Mutating an antibody Fv against a CpXC domain-containing protein

The target is a CpXC domain-containing protein from Lachnospiraceae: MSKHHIEKVTCPSCHHEGDFEVWDSINTVLNPEMKEKVLNQSIFLYTCPNCGETFRLNYPTLYHQMEDLVMIYLVPESEVEKTYEMFYGENALADYRTEKYLNRIVTSANQLIEKIKIFDAGKDGRIN

The starting antibody Fv: VH: EVQLVESGGGLVQPGKSLKLSCEASGFTFSSYGMHWVRQAPGRGLESVAYINADSSTIKYADAVKGRFTVSRDNAKNLLFLQMNILKSEDTAMYYCARGFTGDAYWGQGTMVTVSS VL: DIQMTQSPSSLPASLGDRVTINCQASQDIDYKINWYQQKPGKAPKLLIYYANILVDGVPSRFSGSGSGRDSSFTISSLESEDIGSYYCQQYYNFILTFGPGTKLEIK

The two are predicted to dock like this:
């Protein structure tokens, strides 16, 4: 299930307060349009409706390419070890996600996009 | 449904004045910066004026500075362009537009013809 | 004001062709460039914003690239419905500036 919420953002140029949609998780089967928005990074861009100032707002998200059993966790560097312990620690999720899914942890949008592209190319046999 | 409807165009003589209106519906008008853009027959698009949401920032193209005034009434969802000292080169289709990027919308335009 | 130039001014092309339109700004405008399509007698329609982001509902054969002073717009396989004029437009400062346009014609 894709989860998202609205945060208030104050434009640094004109101080207008606007709404920005933050995607806590993205499921490519339930929201197939979101894969392209991840790849073109538009989910991290805010444009002020008042003055047109455009800037980047990065945030953590779980990218779930459900049709191919891929999960990529975009997390801050400070949370990498905590996230790793969730999969490989003593009480790691012993369910179908840890056993059936390819799980990856990344710390930047560029790394997220790189992993998606590498996986898709390997699925097509282009990198094998 | 977002809609922008321009009105007030027509035939006017050089040196006269005309006031254009744009009625907005289907969105929170008071949250958006607004633009006037014109297109002379057979020519490209030319920006005319910009006004931000609370009217604290107003900008004009050089060709219309001192002659045109943009304003808005957020309570009535109206954008205005007062055009004074009209010249033949002001002959154009005038569009109102909102926003800057993916949620930008344009009206269908109102024609202004300045001819003696 | 930021001046925009655009090439070519006229572009005859055949159905199925890959076509590219170029745009240059008089200063660095980062990624703050849009691309519009205008059909005869109609208001302009936004296709691409922030240099390379496709507006929802616009066919995927349209794309944009570039940043800074140089940007381009591409139609991967020209269709008959794509005839019209194409404009680049900067929004780096408040007053918008448009390129002079490219008239796309099916030959």
């Amino acid at each position: 299930m894709s989860k998202h919420h609205i945060e208030k953002v104050t434009c640094p140029s004109c101080h207008h307060e606007g709404d920005f949609e933050v995607w806590d998780s993205i499921n490519t089967v339930l929201n197939p349009e979101m894969k392209e928005k991840v790849l073109n990074q538009s989910i991290f861009l805010y444009t002020c409706p008042n003055c047109g100032e455009t800037f980047r707002l990065n945030y953590p998200t779980l990218y779930h390419q459900m049709e191919d059993l891929v999960m990529i966790y975009l997390v801050p560097e400070s949370e990498v070890e905590k996230t790793y312990e969730m999969f490989y620690g003593e009480n790691a999720l012993a369910d179908y996600r840890t056993e059936k899914y390819l799980n990856r942890i990344v710390t930047s949008a560029n790394q997220l996009i790189e992993k998606i592209k590498i996986f898709d190319a390997g699925k097509d046999g282009r990198i094998n | 449904e977002v809609q922008l409807v321009e009105s007030g165009g027509g035939l006017v003589q050089p040196g006269k004045s005309l006031k254009l209106s744009c009625e907005a519906s289907g969105f929170t008008f008071s949250s958006y910066g607004m633009h006037w853009v014109r297109q002379a027959p057979g020519r490209g698009l030319e920006s005319v004026a910009y006004i931000n949401a609370d009217s604290s920032t107003i900008k004009y193209a050089d060709a219309v500075k001192g002659r045109f005034t943009v304003s808005r009434d957020n309570a009535k969802n109206l954008l205005f362009l007062q055009m004074n000292i009209l010249k033949s080169e002001d002959t154009a289709m005038y569009y109102c537009a909102r926003g800057f990027t993916g949620d930008a919308y344009w009206g269908q335009g109102t024609m202004v013809t300045v001819s003696s | 004001d930021i001046q925009m130039t655009q090439s070519p001014s006229s572009l005859p092309a055949s159905l199925g062709d890959r076509v590219t339109i170029n745009c240059q700004a008089s200063q660095d405008i980062d990624y703050k460039i849009n691309w519009y399509q205008q059909k005869p007698g109609k208001a302009p329609k936004l296709l691409i914003y922030y240099a390379n982001i496709l507006v929802d509902g616009v066919p995927s054969r349209f794309s944009g690239s570039g940043s800074g002073r140089d940007s381009s717009f591409t139609i991967s396989s020209l269709e008959s419905e794509d005839i019209g004029s194409y404009y680049c437009q900067q929004y780096y400062n408040f007053i918008l500036t448009f390129g002079p346009g490219t008239k796309l014609e099916i030959k």

Every structure and binding outcome here comes from computation, and none has been measured.

Does H:N52->T affect binding? It seems to: predicted binding improves. (H: and L: mark the binder's heavy and light chains, each numbered sequentially; target residues have no prefix.) In CDR-H2, asparagine only grazes N50, whereas threonine packs against it, perhaps helped by its compact, branched shape. H:T101 also gains a hydrogen bond to T47. This variant becomes the current lead.

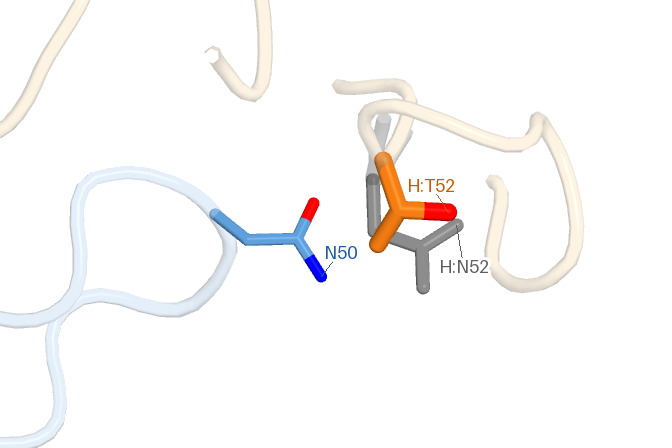
H:N52->T beside N50, with the old side chain gray, the new one orange and the target blue. These views use one predicted model apiece and draw its polar contacts as dashes; the discussion ignores those that don't recur across predictions.

The verdict on L:Y91->M? Predicted to be very detrimental. This CDR-L3 tyrosine rests on G52 and hydrogen-bonds to T54. Methionine has neither ring nor hydroxyl, which may matter in this arrangement, but the variant cannot be placed reliably on the target. The lead stays.

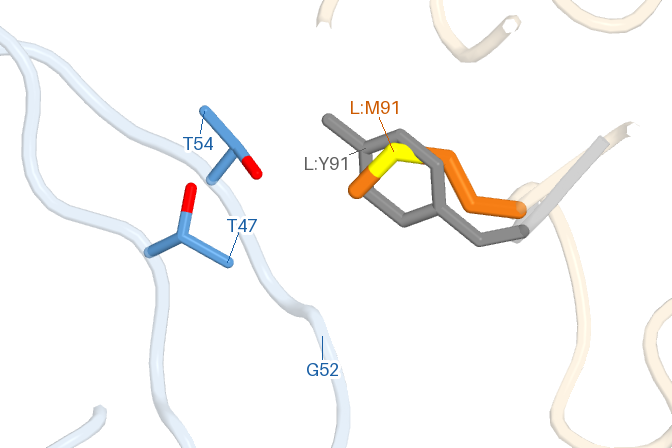
L:Y91->M laid onto the earlier pose, near T47, G52 and T54.

What would you expect H:D54->L with H:F100->R to do to binding? Probably weaken it greatly, the prediction says. The CDR-H2 aspartate has no stable contact, while the CDR-H3 phenylalanine lies across P49, N50, C51 and G52. No dependable pose emerges, so we cannot apportion blame, and the pair is dropped.

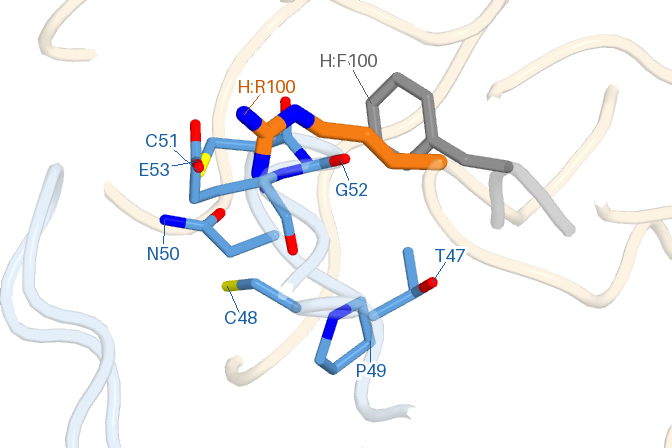
H:F100->R laid onto the earlier pose, beside target residues T47 to E53.

Is H:D103->S with L:F94->Y a gain or a loss, in your view? Seemingly a large loss, as computed. H:D103 in CDR-H3 only brushes P49, and L:F94 in CDR-L3 sits against C51. The variant's placement is uncertain, and these modest contacts don't explain so large a drop. The lead is unchanged.

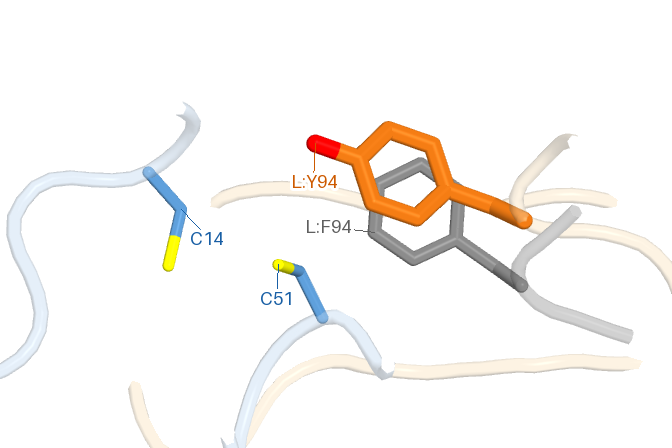
L:F94->Y near target C14 and C51.

What happens to affinity when H:G33->N and L:Y50->A are introduced? Predicted affinity falls, so neither is kept. In CDR-H1, glycine's backbone hydrogen bond with P49 gives way to bonding and packing with N50. In CDR-L2, tyrosine covers L45 and T54, but alanine hardly reaches T54. The binder shifts: L:Y31 gains hydrogen bonds to E53 and T54, while H:Y50, H:T52 and H:A53 lose contacts with N50.

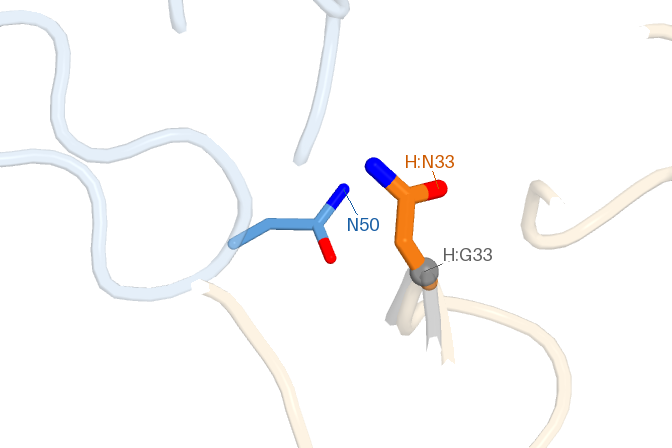
H:G33->N beside N50, with the old binder laid onto the new pose.

Do H:G33->P and L:Y49->W affect binding? They seem to: modelled binding improves, and this becomes the current lead. Proline, which has no backbone NH, gives up the bond with P49 and packs against N50 and C51. The framework position L:49 trades a faint touch on S42 for faint touches on L45, T47 and T54. As the pose shifts, H:Y32 picks up a backbone bond with P49, H:Y50 moves its hydrogen bond from the backbone of N50 to that of C51, and H:S31 releases H16. Neither mutation can be credited alone.

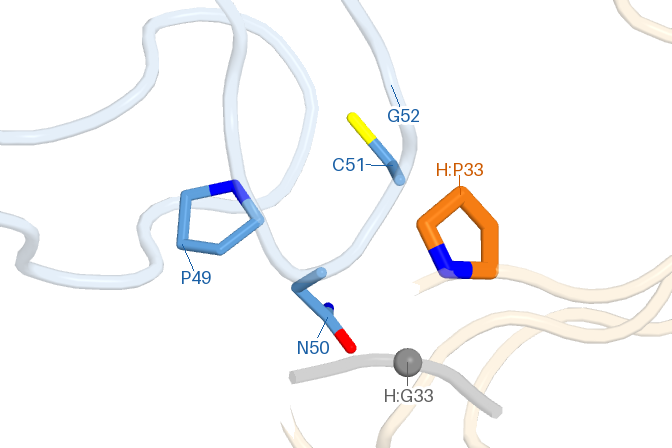
H:G33->P beside P49, N50, C51 and G52.

Your verdict on H:D54->L with H:T57->I? Strongly detrimental in the prediction, with no trustworthy pose, so the lead stands. Both lie in CDR-H2. H:T57 makes no lasting contact, but H:D54 now hydrogen-bonds to N50 through both backbone and side chain. Leucine cannot supply the side-chain bond, though that may be only part of it: the earlier leucine variant failed before this contact existed.

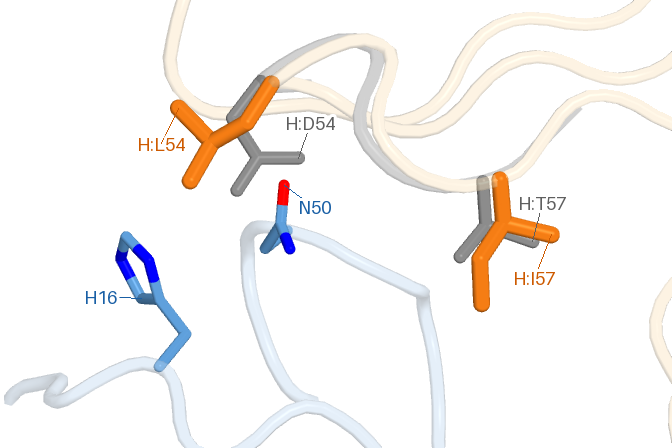
H:D54->L and H:T57->I laid onto the earlier pose, near H16 and N50.

What would you expect from H:F100->R, H:T101->S and L:Y91->A together? Probably stronger binding, by the prediction, and all three join the current lead. In CDR-H3, phenylalanine's contact with G52 is replaced by arginine lying along T47 and P49. Serine keeps threonine's packing on T47 and hydrogen-bonds to both T47 and T54. L:Y91 by now only skims G52 and T54, so alanine, which makes no stable contact, probably sacrifices little. Notice that the same arginine was part of a failed variant, in other company and on an earlier lead.

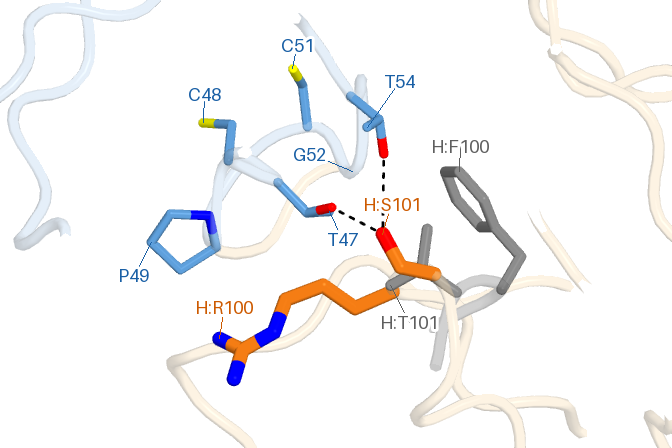
H:T101->S and H:F100->R near T47, P49, G52 and T54.

Would you call H:T52->W with L:K32->H a gain or a loss? A heavy predicted loss, and both are discarded. The threonine nestles against N50 and C51, and the CDR-L1 lysine hydrogen-bonds to the backbone of T54. Tryptophan may be too bulky, or histidine too short, but there is no reliable pose to tell us.

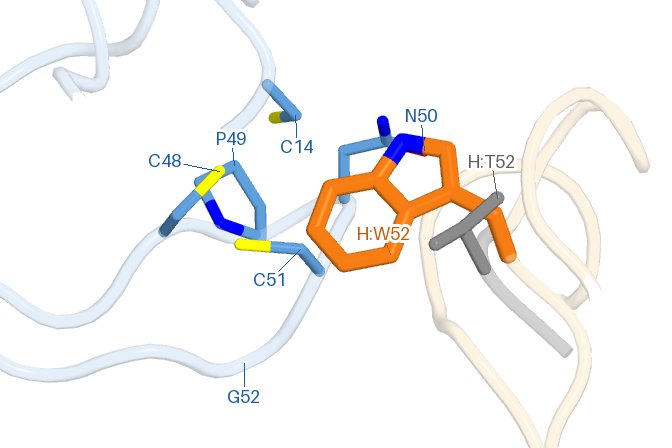
H:T52->W laid onto the earlier pose, near C14 and target residues C48 to G52.

What happens to affinity with H:S56->D and L:F94->Y? Computed affinity holds about steady, and the lead stays. The CDR-H2 position loses a glancing contact with N50. Phenylalanine packs against C51, G52 and E53; tyrosine keeps the E53 contact and hydrogen-bonds to the backbones of the other two. New hydrogen bonds need not pay, since polar groups must give up water to form them. Tyrosine looks tolerable here, which casts some suspicion on its earlier partner H:D103->S, although the lead has changed since.

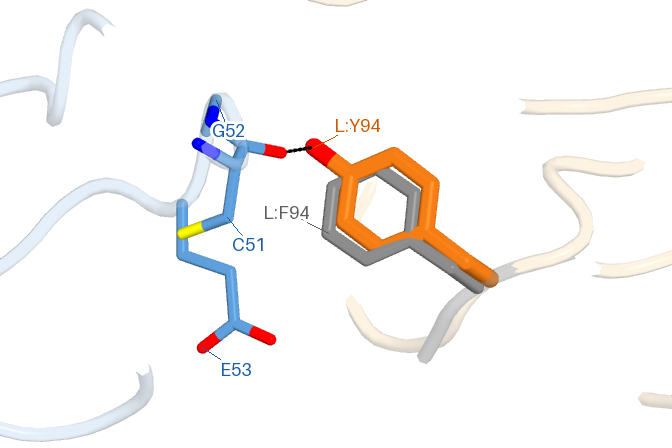
L:F94->Y beside C51, G52 and E53.

Do H:Y50->V and L:F94->G affect binding? They seem to: predicted binding weakens, and neither is kept. Valine in CDR-H2 loses tyrosine's hydrogen bond to the C51 backbone, and glycine retains only a trace of contact with E53. H:S101 also loses its bond to T47. Both replacements are probably too small to reach this target turn.

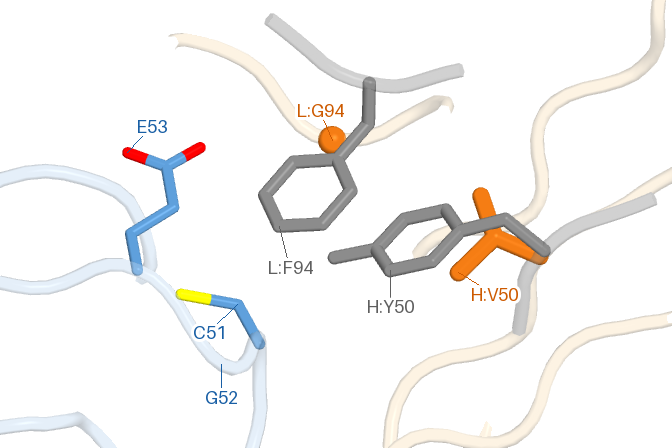
L:F94->G and H:Y50->V near C51, G52 and E53.

The verdict on H:S31->D, L:Y50->L and L:N52->K? Very detrimental, as modelled, so the lead remains. In CDR-H1, position H:31 grazes P49 either way. In CDR-L2, leucine keeps T54 but loses L45, and lysine loses asparagine's light touch on N40. The bond from H:S101 to T54 and the packing of L:I53 against S42 also disappear.

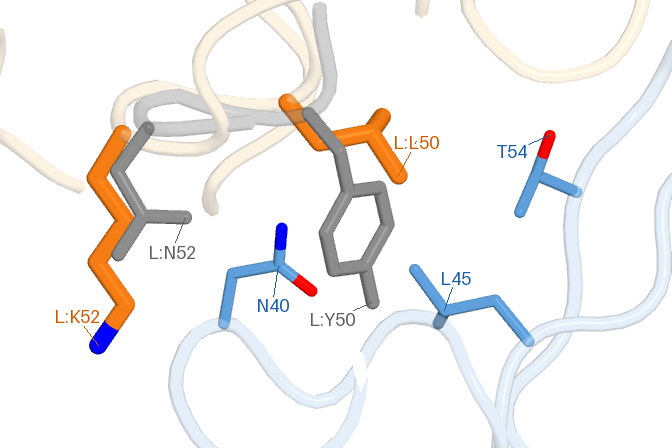
L:Y50->L and L:N52->K near N40, L45 and T54.

What would you expect H:S31->D to do alone? Probably nothing: predicted binding is about the same, and the lead keeps serine. Either residue merely brushes P49. The preceding loss therefore likely comes from one or both light-chain mutations.

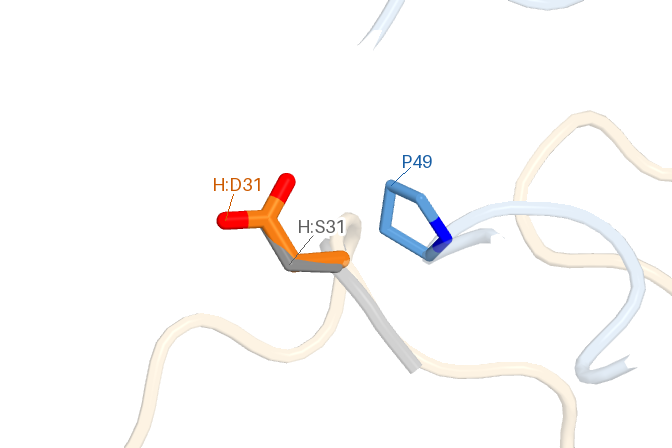
H:S31->D beside P49.

Is H:S101->Y with L:Y50->W a gain or a loss? Seemingly a large loss in computed binding, and the pair is rejected. Tryptophan still covers L45 and T54. Tyrosine at H:101 still meets T47, but serine's hydrogen bonds to T47 and T54 are gone. That is a plausible cause, though tryptophan's bulk may contribute.

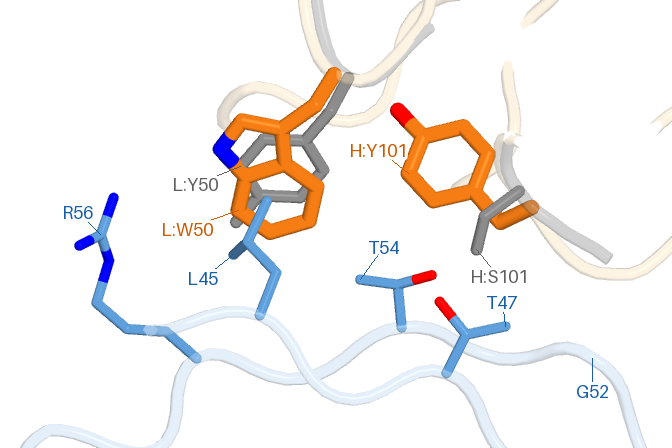
H:S101->Y and L:Y50->W near L45, T47, G52, T54 and R56.

What happens to affinity with H:A53->G, H:D54->S and L:Y50->I? Predicted affinity falls sharply, with no credible pose, and the lead stays. H:A53 and H:D54 both pack against and hydrogen-bond to N50. Glycine may loosen that loop, serine may not reproduce aspartate's bonding, and isoleucine lacks the ring that lies over L45 and T54. We cannot separate these effects.

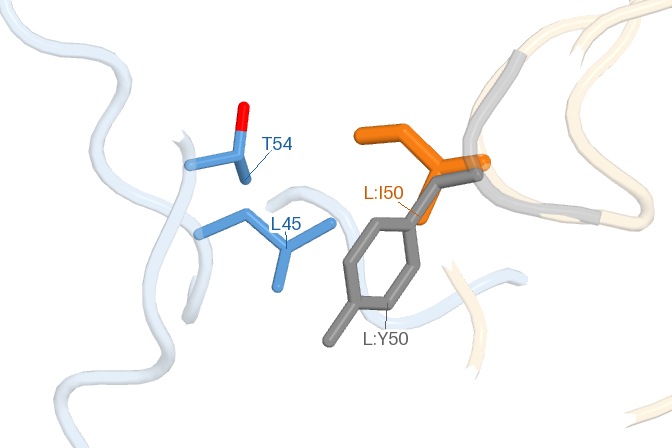
L:Y50->I laid onto the earlier pose, beside L45 and T54.

The best design overall carries H:G33->P, H:N52->T, H:F100->R, H:T101->S, L:Y49->W and L:Y91->A. It is predicted to bind far better than the start, with moderate confidence in the modelled interface.

Its sequence: VH: EVQLVESGGGLVQPGKSLKLSCEASGFTFSSYPMHWVRQAPGRGLESVAYITADSSTIKYADAVKGRFTVSRDNAKNLLFLQMNILKSEDTAMYYCARGRSGDAYWGQGTMVTVSS VL: DIQMTQSPSSLPASLGDRVTINCQASQDIDYKINWYQQKPGKAPKLLIWYANILVDGVPSRFSGSGSGRDSSFTISSLESEDIGSYYCQQAYNFILTFGPGTKLEIK

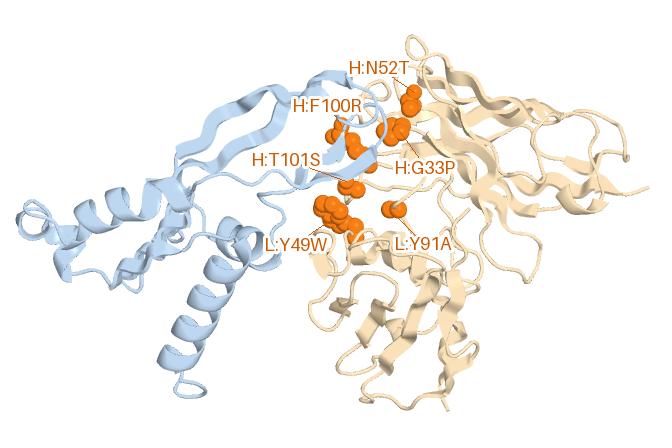
The whole final complex, with the target pale blue, the binder pale orange and side chains that differ from the start as orange spheres.

So what does this target want? Around its P49 to C51 loop, the predictions favor compact residues: H:P33 and H:T52 for packing, and H:A53 and H:D54 for hydrogen bonds to N50. They also favor aromatics that reach C51, as H:Y50 and L:F94 do, with tyrosine apparently acceptable at L:94.

Along the neighboring strands, they favor a small hydroxyl side chain at H:101 bridging T47 and T54, with H:R100 lying along T47 and P49 and L:K32 bonding to the T54 backbone. L:Y50 covers L45 and T54, flanked by L:W49 on L45 and L:I53 on N40 and S42.

The predictions disfavor every variant tried that replaces L:Y50 or H:D54, puts a large aromatic at H:52 or H:101, or shrinks H:Y50 and L:F94 together. Those mutations all came in combinations, so treat them as cautions, and remember that a position's importance can change when the pose moves.